The target is a TIGR04197 family type VII secretion effector from Lactobacillaceae.

Target sequence: MLKTTKSISLSGQSIVNGTQVANFSANINSDNGSSNINSNIMNQTLYDANKAEVRKDLADFNTAVYEVEDQLDAESAAETPAE

Starting minibinder: SSSSSEDVREFLELLDEVEDILEEMAEEGADPELVEAAREAVAEIKDEAPENIASTRPKMKALMRLAVELPDDPDFVSASVDAIEAWQQAVKDS

This is the structural model for those sequences.
Amino acid sequence: MLKTTKSISLSGQSIVNGTQVANFSANINSDNGSSNINSNIMNQTLYDANKAEVRKDLADFNTAVYEVEDQLDAESAAETPAE
Amino acid sequence: SSSSSEDVREFLELLDEVEDILEEMAEEGADPELVEAAREAVAEIKDEAPENIASTRPKMKALMRLAVELPDDPDFVSASVDAIEAWQQAVKDS
Repeated sequence: MLKTTKSISLSGQSIVNGTQVANFSANINSDNGSSNINSNIMNQTLYDANKAEVRKDLADFNTAVYEVEDQLDAESAAETPAE
Repeated sequence: SSSSSEDVREFLELLDEVEDILEEMAEEGADPELVEAAREAVAEIKDEAPENIASTRPKMKALMRLAVELPDDPDFVSASVDAIEAWQQAVKDS
């Protein structure tokens, strides 16, 4: 029996005054809807001075991941109609 | 690995802070329908999380979408991110 899964990699970054402060990444699978979201602070000094902006970017990234999860769920529902 | 119930307790404490900030936002003129929907989602998550933290995923996603629609407030954004990160850890350890 063939079982397939589809995965989407999403990446983002927080940029403060033209300098990259943090990286965000996620791997989103159609198999279970559970996303693996990671963040990495690239510049601790700028992060400490600009936490509000960087944390807003992270919140926006989480929302973007959830949008992709919903799209995959909708695609899975549309791809399984037979009857 | 850490205790699952301790992770859930930490998450619930962060949700208490989110609720406090939601009440402050309502007093400052935030959309009452959005605030009430967010508070209801928090209440449902708090009720379910001790029994099954992973089952709260749909409500956590709904809460974050509501949080994006509310006024951009650094304290609210920070508390929401803290809660999301604690939730992700609790799910991982469950």

However plausible they look, the structures and binding effects described here are computed, not measured.

## Trial 1: Arg65 and Asp72

The starting binder, our first parent, takes two replacements: arginine 65 to aspartate and aspartate 72 to glutamine. Arg65 forms salt bridges with target Glu67 and Asp70, while Asp72 grazes target Lys56. The variant is predicted to stick far worse than the parent and has no reliable bound pose. I suspect repulsion between Asp65 and the target's acids, though neither replacement is tested alone.

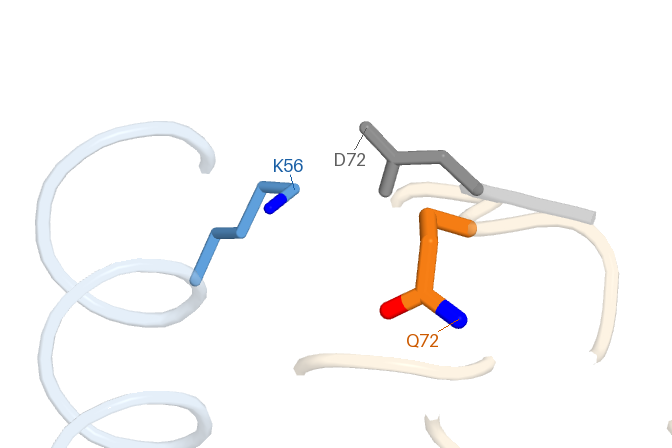
Aspartate 72 to glutamine, overlaid on the parent's pose, with the old side chain gray, the new one orange and target Lys56 blue. Dashes in these pictures mark polar contacts in a single prediction; only those that persist from model to model count as bonds in the text.

## Trial 2: Lys61

Next is lysine 61 to phenylalanine. The lysine lies against target Tyr66 and pairs with target Glu69 and Asp70. As I see it, this is a large loss for predicted binding. No convincing complex emerges, probably because a ring could cover the tyrosine but cannot balance the carboxylates.

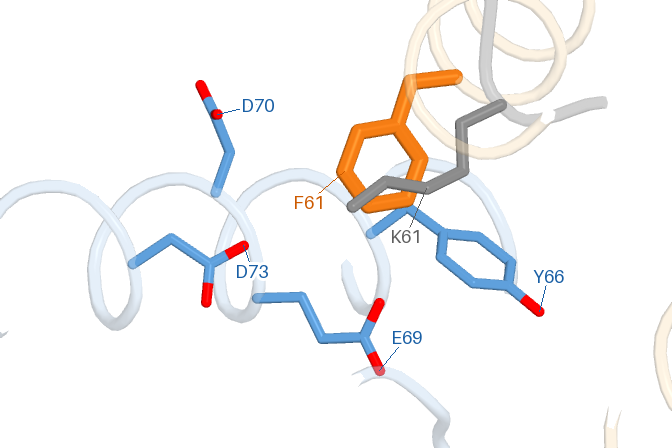
Lysine 61 to phenylalanine, with target Tyr66, Glu69, Asp70 and Asp73.

## Trial 3: Val68 and Gln88

This trial combines valine 68 to serine with glutamine 88 to arginine. Val68 brushes target Thr63, and Gln88 hydrogen-bonds to target Asn62. The pair leaves predicted binding essentially unchanged and is not kept. Ser68 makes no lasting contact, while Arg88 retains the hydrogen bond, rests on target Ile37 and Tyr66, and pairs with target Glu69. Binder Ile84 settles against target Asn62, and binder Arg57 leaves target Ser34. Gains and losses may cancel.

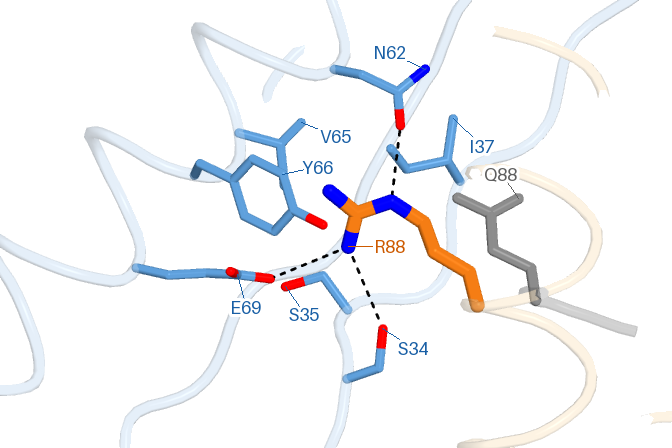
Glutamine 88 to arginine, with target residues including Ile37, Asn62, Tyr66 and Glu69.

## Trial 4: Val77 and Asp82

Helix 4 takes valine 77 to aspartate and aspartate 82 to lysine. Val77 leans on target Lys56, and Asp82 pairs with target Arg55. This binder is expected to hold far less well than the parent, and its placement is uncertain. Asp77 may be costly to bury, and Lys82 may repel the target arginine.

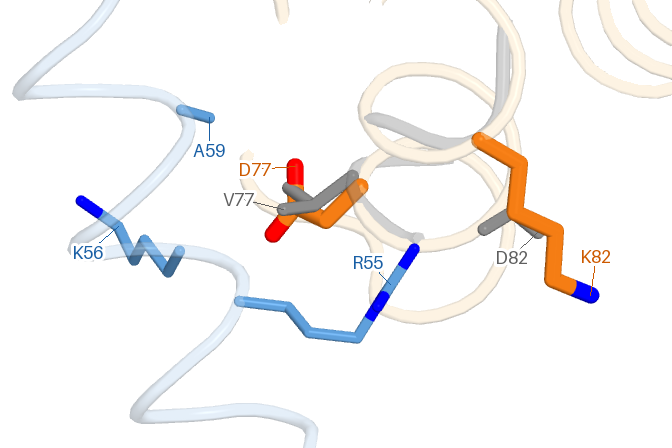
Valine 77 to aspartate and aspartate 82 to lysine, overlaid on the parent's pose, with target Arg55, Lys56 and Ala59.

## Trial 5: Asp82 and Glu85

Here we have aspartate 82 to glutamate and glutamate 85 to methionine. Asp82 pairs with target Arg55, while Glu85 skims that arginine and target Leu58. I read the prediction as a large loss for binding. Position 82 keeps its charge, so its extra length or the lost acid at 85 could matter, but there are no dependable contacts to tell us.

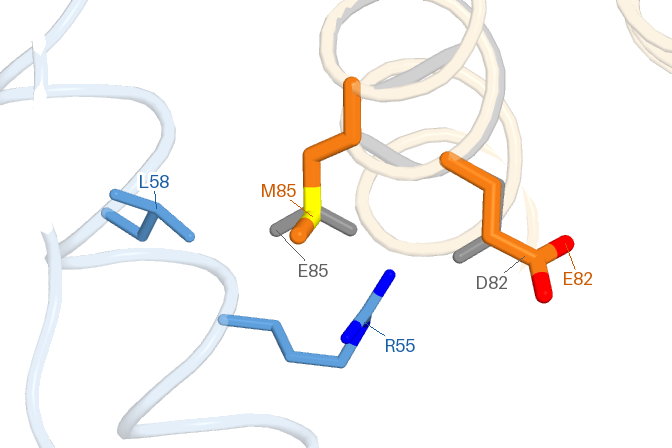
Aspartate 82 to glutamate and glutamate 85 to methionine, overlaid on the parent's pose, with target Arg55 and Leu58.

## Trial 6: Gln88

Glutamine 88 to glutamate puts an acid in place of the amide that bonds to target Asn62. It leaves modelled binding about the same, and the parent stays. Glu88 only brushes target Ile37, so the hydrogen bond appears dispensable.

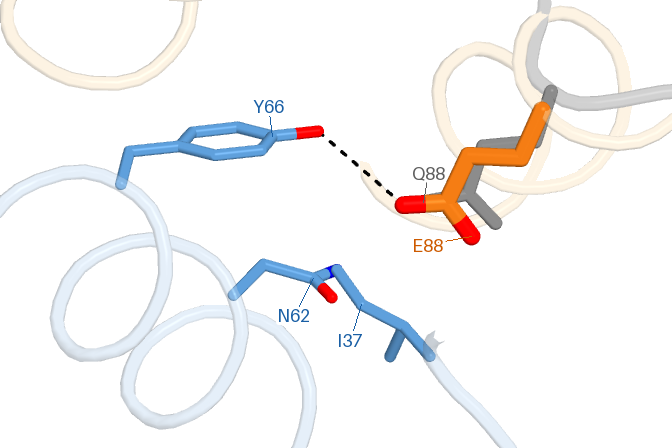
Glutamine 88 to glutamate, with target Ile37, Asn62 and Tyr66.

## Trial 7: Val18 and Asp82

The replacements are valine 18 to isoleucine and aspartate 82 to isoleucine. Val18, in helix 1, has no regular target partner, while Asp82 pairs with target Arg55. The binder bearing both is predicted to stick better and becomes the parent.

Ile18 stays off the interface, and Ile82 only grazes the arginine. Elsewhere, binder Met64 gains contact with target Asn62, and binder Gln88 moves its hydrogen bond from that asparagine to the backbone of target Ile37. The salt bridge is evidently expendable. The helices may seat better, but I cannot credit either isoleucine alone.

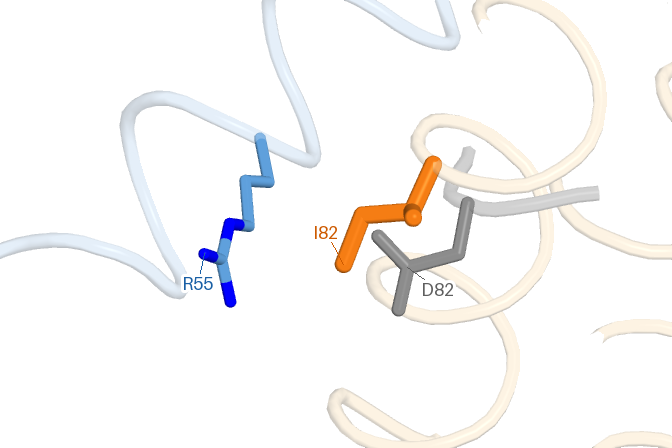
Aspartate 82 to isoleucine, with target Arg55.

## Trial 8: Ile82 and Gln88

Now come isoleucine 82 to glutamate and glutamine 88 to leucine, altering the light touch on target Arg55 and the backbone bond to target Ile37. Together they greatly weaken predicted binding, leaving no trustworthy pose. Leucine's side chain cannot make that bond, but both variants carrying Glu82 fare badly, so either replacement could be responsible.

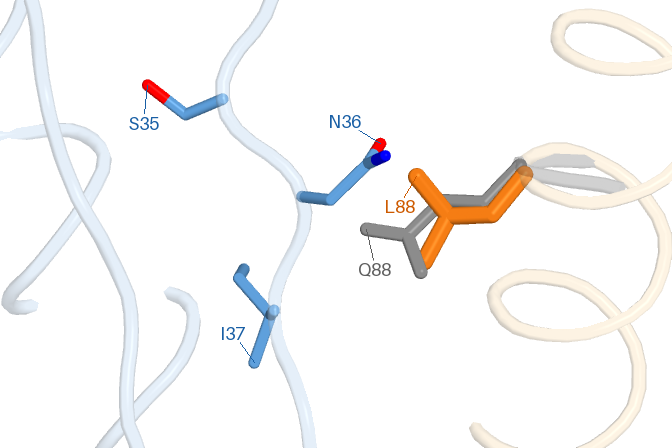
Glutamine 88 to leucine, overlaid on the parent's pose, with target Ser35, Asn36 and Ile37.

## Trial 9: Val68 and Asp72

Valine 68 to proline comes with aspartate 72 to glutamate. Val68 now sits against target Ala59 and Thr63, while Asp72, in a loop, has no consistent partner. To my eye, this is a heavy loss for computed binding. No clear docking emerges. Proline lacks a backbone amide hydrogen and may distort helix 3, making it the likelier cause.

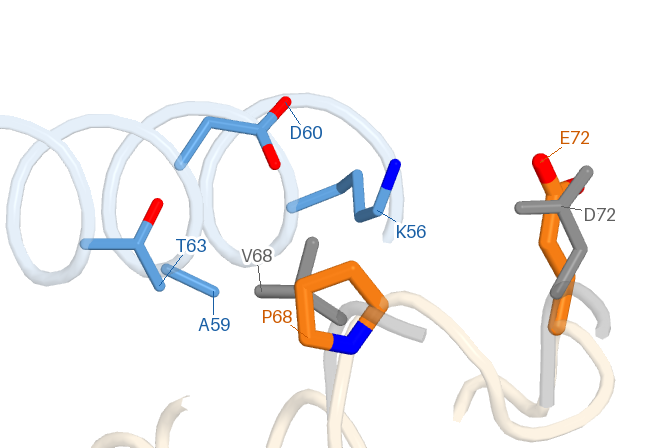
Valine 68 to proline and aspartate 72 to glutamate, overlaid on the parent's pose, with target Lys56, Ala59, Asp60 and Thr63.

## Trial 10: Asp72 and Ser78

This trial pairs aspartate 72 to glutamine with serine 78 to asparagine. Asp72 makes no stable contact, whereas Ser78 nestles against target Arg55 and hydrogen-bonds to it. The variant is predicted to stick far worse than the parent and cannot be placed reliably. Asparagine may be too large here, although Gln72 also appeared in trial 1 and cannot be cleared.

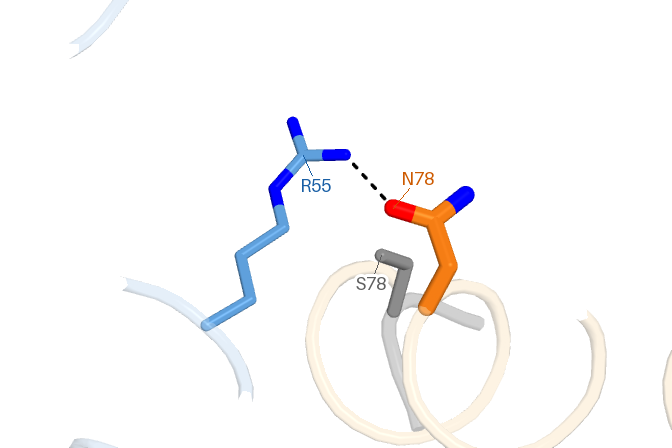
Serine 78 to asparagine, with target Arg55.

## Trial 11: Met64 and Val77

The replacements are methionine 64 to glutamine and valine 77 to aspartate. Met64 lies across target Ala59, Asn62 and Tyr66, and Val77 against target Lys56. I see a large loss in predicted binding, with no settled pose. Both replacements put polar groups into nonpolar contacts, where shedding water is probably expensive.

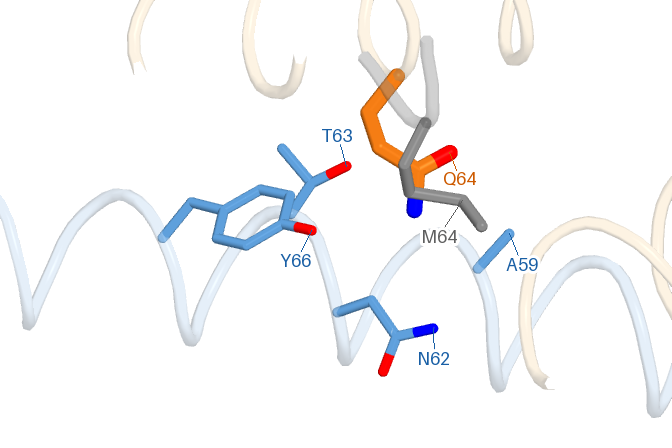
Methionine 64 to glutamine, with target Ala59, Asn62, Thr63 and Tyr66.

## Trial 12: Arg57 and Arg65

Helix 3 takes arginine 57 to isoleucine and arginine 65 to glutamine. These arginines pair with target Glu69 and Asp70, respectively. Replacing both sharply weakens modelled binding and leaves the complex undefined. The target's acidic patch presumably needs more positive charge than remains opposite it.

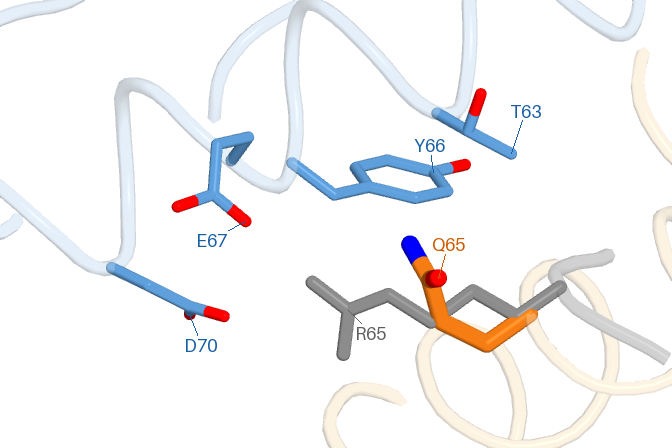
Arginine 65 to glutamine, overlaid on the parent's pose, with target Thr63, Tyr66, Glu67 and Asp70.

## Trial 13: Pro74 and Ile84

Helix 4 takes proline 74 to aspartate and isoleucine 84 to serine. Pro74 just reaches target Ala52, and Ile84 skims target Asn62 and Tyr66. This binder is expected to stick better than the parent and takes its place. Asp74 sits more firmly on the alanine, while Ser84 keeps the same faint contacts. That explains little, though aspartate often stabilizes the start of a helix, and a smaller residue at 84 may ease the fit.

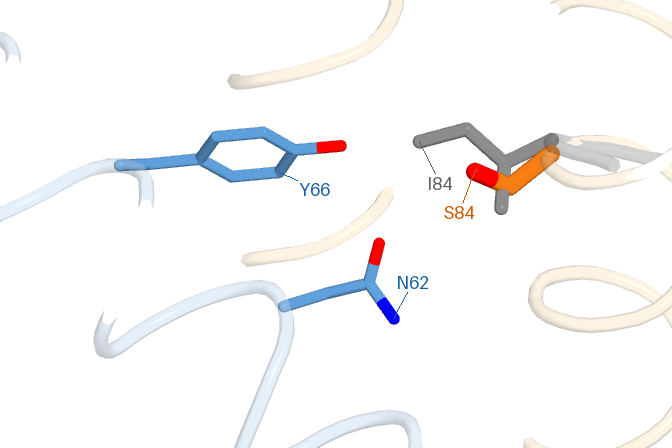
Isoleucine 84 to serine, with target Asn62 and Tyr66.

## Trial 14: Val68 and Asp74

Next are valine 68 to tyrosine and aspartate 74 to methionine. Val68 now contacts target Ala59, Asp60 and Thr63, and Asp74 rests on target Ala52. I take the prediction as a major loss for binding. Without a credible pose I can only infer that tyrosine crowds the target helix, with the lost aspartate perhaps contributing.

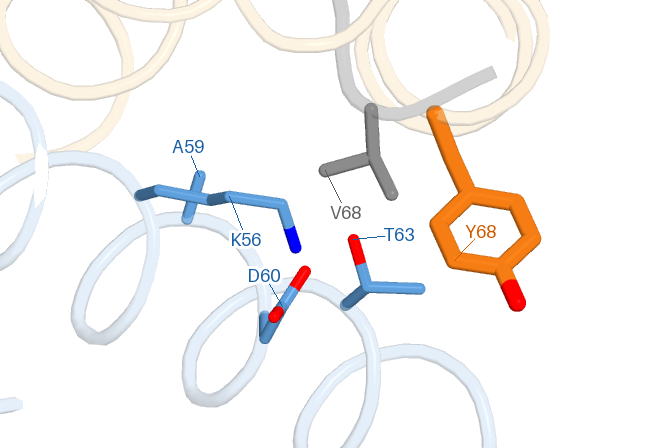
Valine 68 to tyrosine, with target Lys56, Ala59, Asp60 and Thr63.

## Trial 15: Pro71

Proline 71 to arginine changes a loop residue with no persistent target contact. It strengthens predicted binding and is carried forward. Arg71 forms a salt bridge with target Asp60, and binder Asp74 gains one with target Lys56. The benefit may come from this charge pairing, from freeing the loop of proline, or from both.

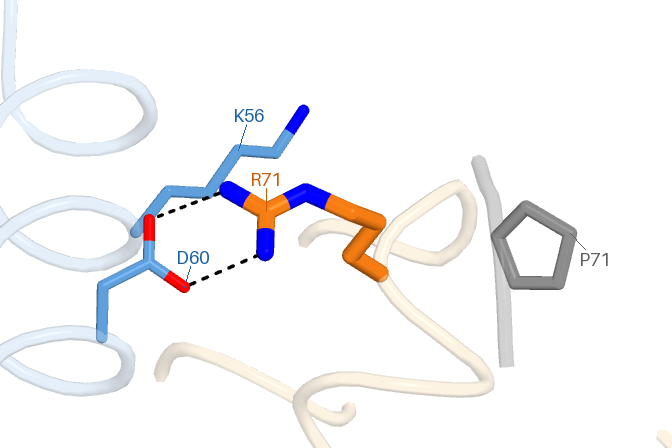
Proline 71 to arginine, with target Lys56 and Asp60.

## Trial 16: Arg57 and Ser84

Arginine 57 to tyrosine comes with serine 84 to alanine. Arg57 pairs with target Glu69, and in this parent Ser84 hydrogen-bonds to target Asn62. The variant is predicted to hold far less well than the parent, with no well-defined pose. Alanine cannot make that bond, and a bulky neutral ring may suit the glutamate poorly; I cannot separate the two effects.

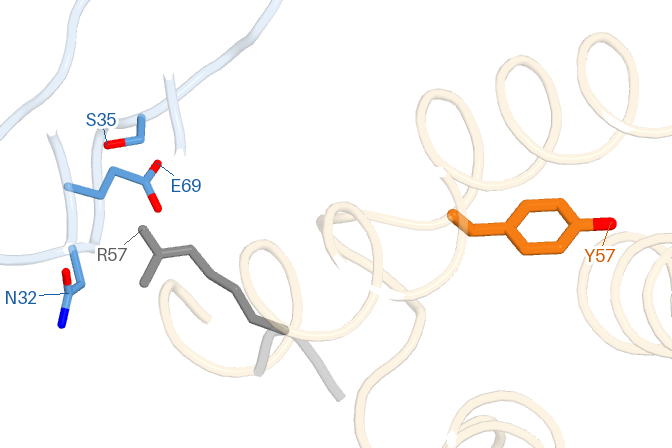
Arginine 57 to tyrosine, overlaid on the parent's pose, with target Asn32, Ser35 and Glu69.

## Trial 17: Arg57 and Arg71

Here we have arginine 57 to histidine and arginine 71 to glutamine. The arginines pair with target Glu69 and Asp60, respectively. As I see it, this is a non-event for predicted binding, and the parent stays. His57 hydrogen-bonds to target Glu69 and the backbone of target Gly33, and lies against that glycine and target Ser34. Gln71 rests on target Lys56. These contacts may compensate for the lost salt bridges.

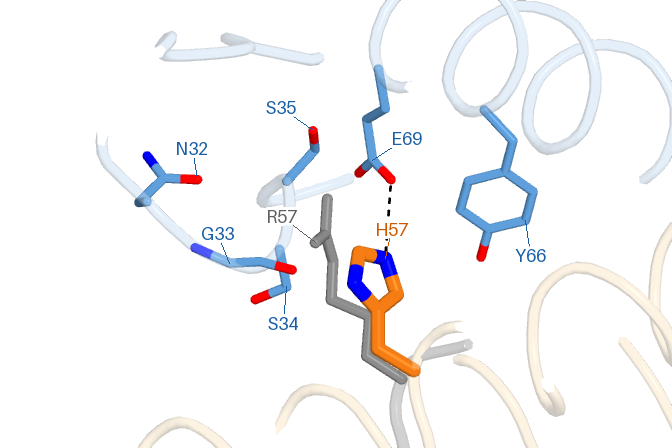
Arginine 57 to histidine, with target residues including Gly33, Ser34 and Glu69.

## What this target wants

The best design comes from trial 15 and is predicted to bind far better than the start. It carries valine 18 to isoleucine, proline 71 to arginine, proline 74 to aspartate, aspartate 82 to isoleucine and isoleucine 84 to serine.

Final sequence: SSSSSEDVREFLELLDEIEDILEEMAEEGADPELVEAAREAVAEIKDEAPENIASTRPKMKALMRLAVELRDDDDFVSASVIASEAWQQAVKDS

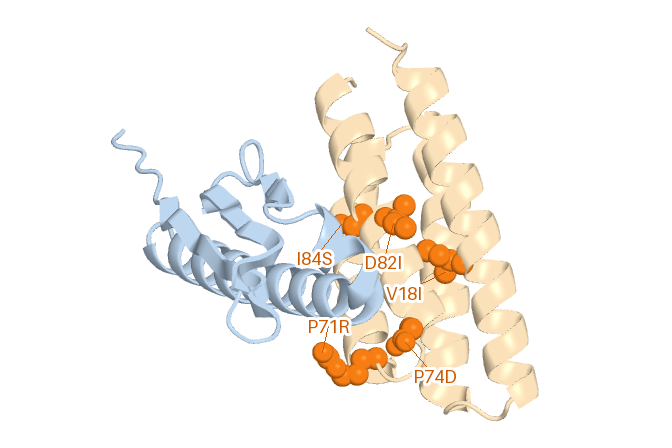
The final complex, with the target pale blue, the binder pale orange and side chains that differ from the start as orange spheres.

The predictions favor a nonpolar center on binder helices 3 and 4, where Met64, Val68, Val77 and Val81 cover the target helix from Arg55 to Tyr66. Beside it they favor positive charge, with binder Arg57, Lys61 and Arg65 facing target Glu67, Glu69 and Asp70. The evidence is cleanest for Lys61, which was replaced alone.

At the other end, binder Arg71 and Asp74 complement target Asp60 and Lys56, although histidine at 57 and glutamine at 71 together serve about as well as the arginines. Small hydrogen-bonding residues suit binder positions 78 and 84, opposite target Arg55 and Asn62. Binder Gln88 reaches the backbone of target Ile37, though arginine and glutamate were tolerated there in the starting design. Binder position 82 needs no salt bridge.

The predictions disfavor stripping positive charge from helix 3. More tentatively, since these replacements came in pairs, they argue against polar residues at binder positions 64 and 77, proline or a large ring at 68, and glutamate or lysine at 82.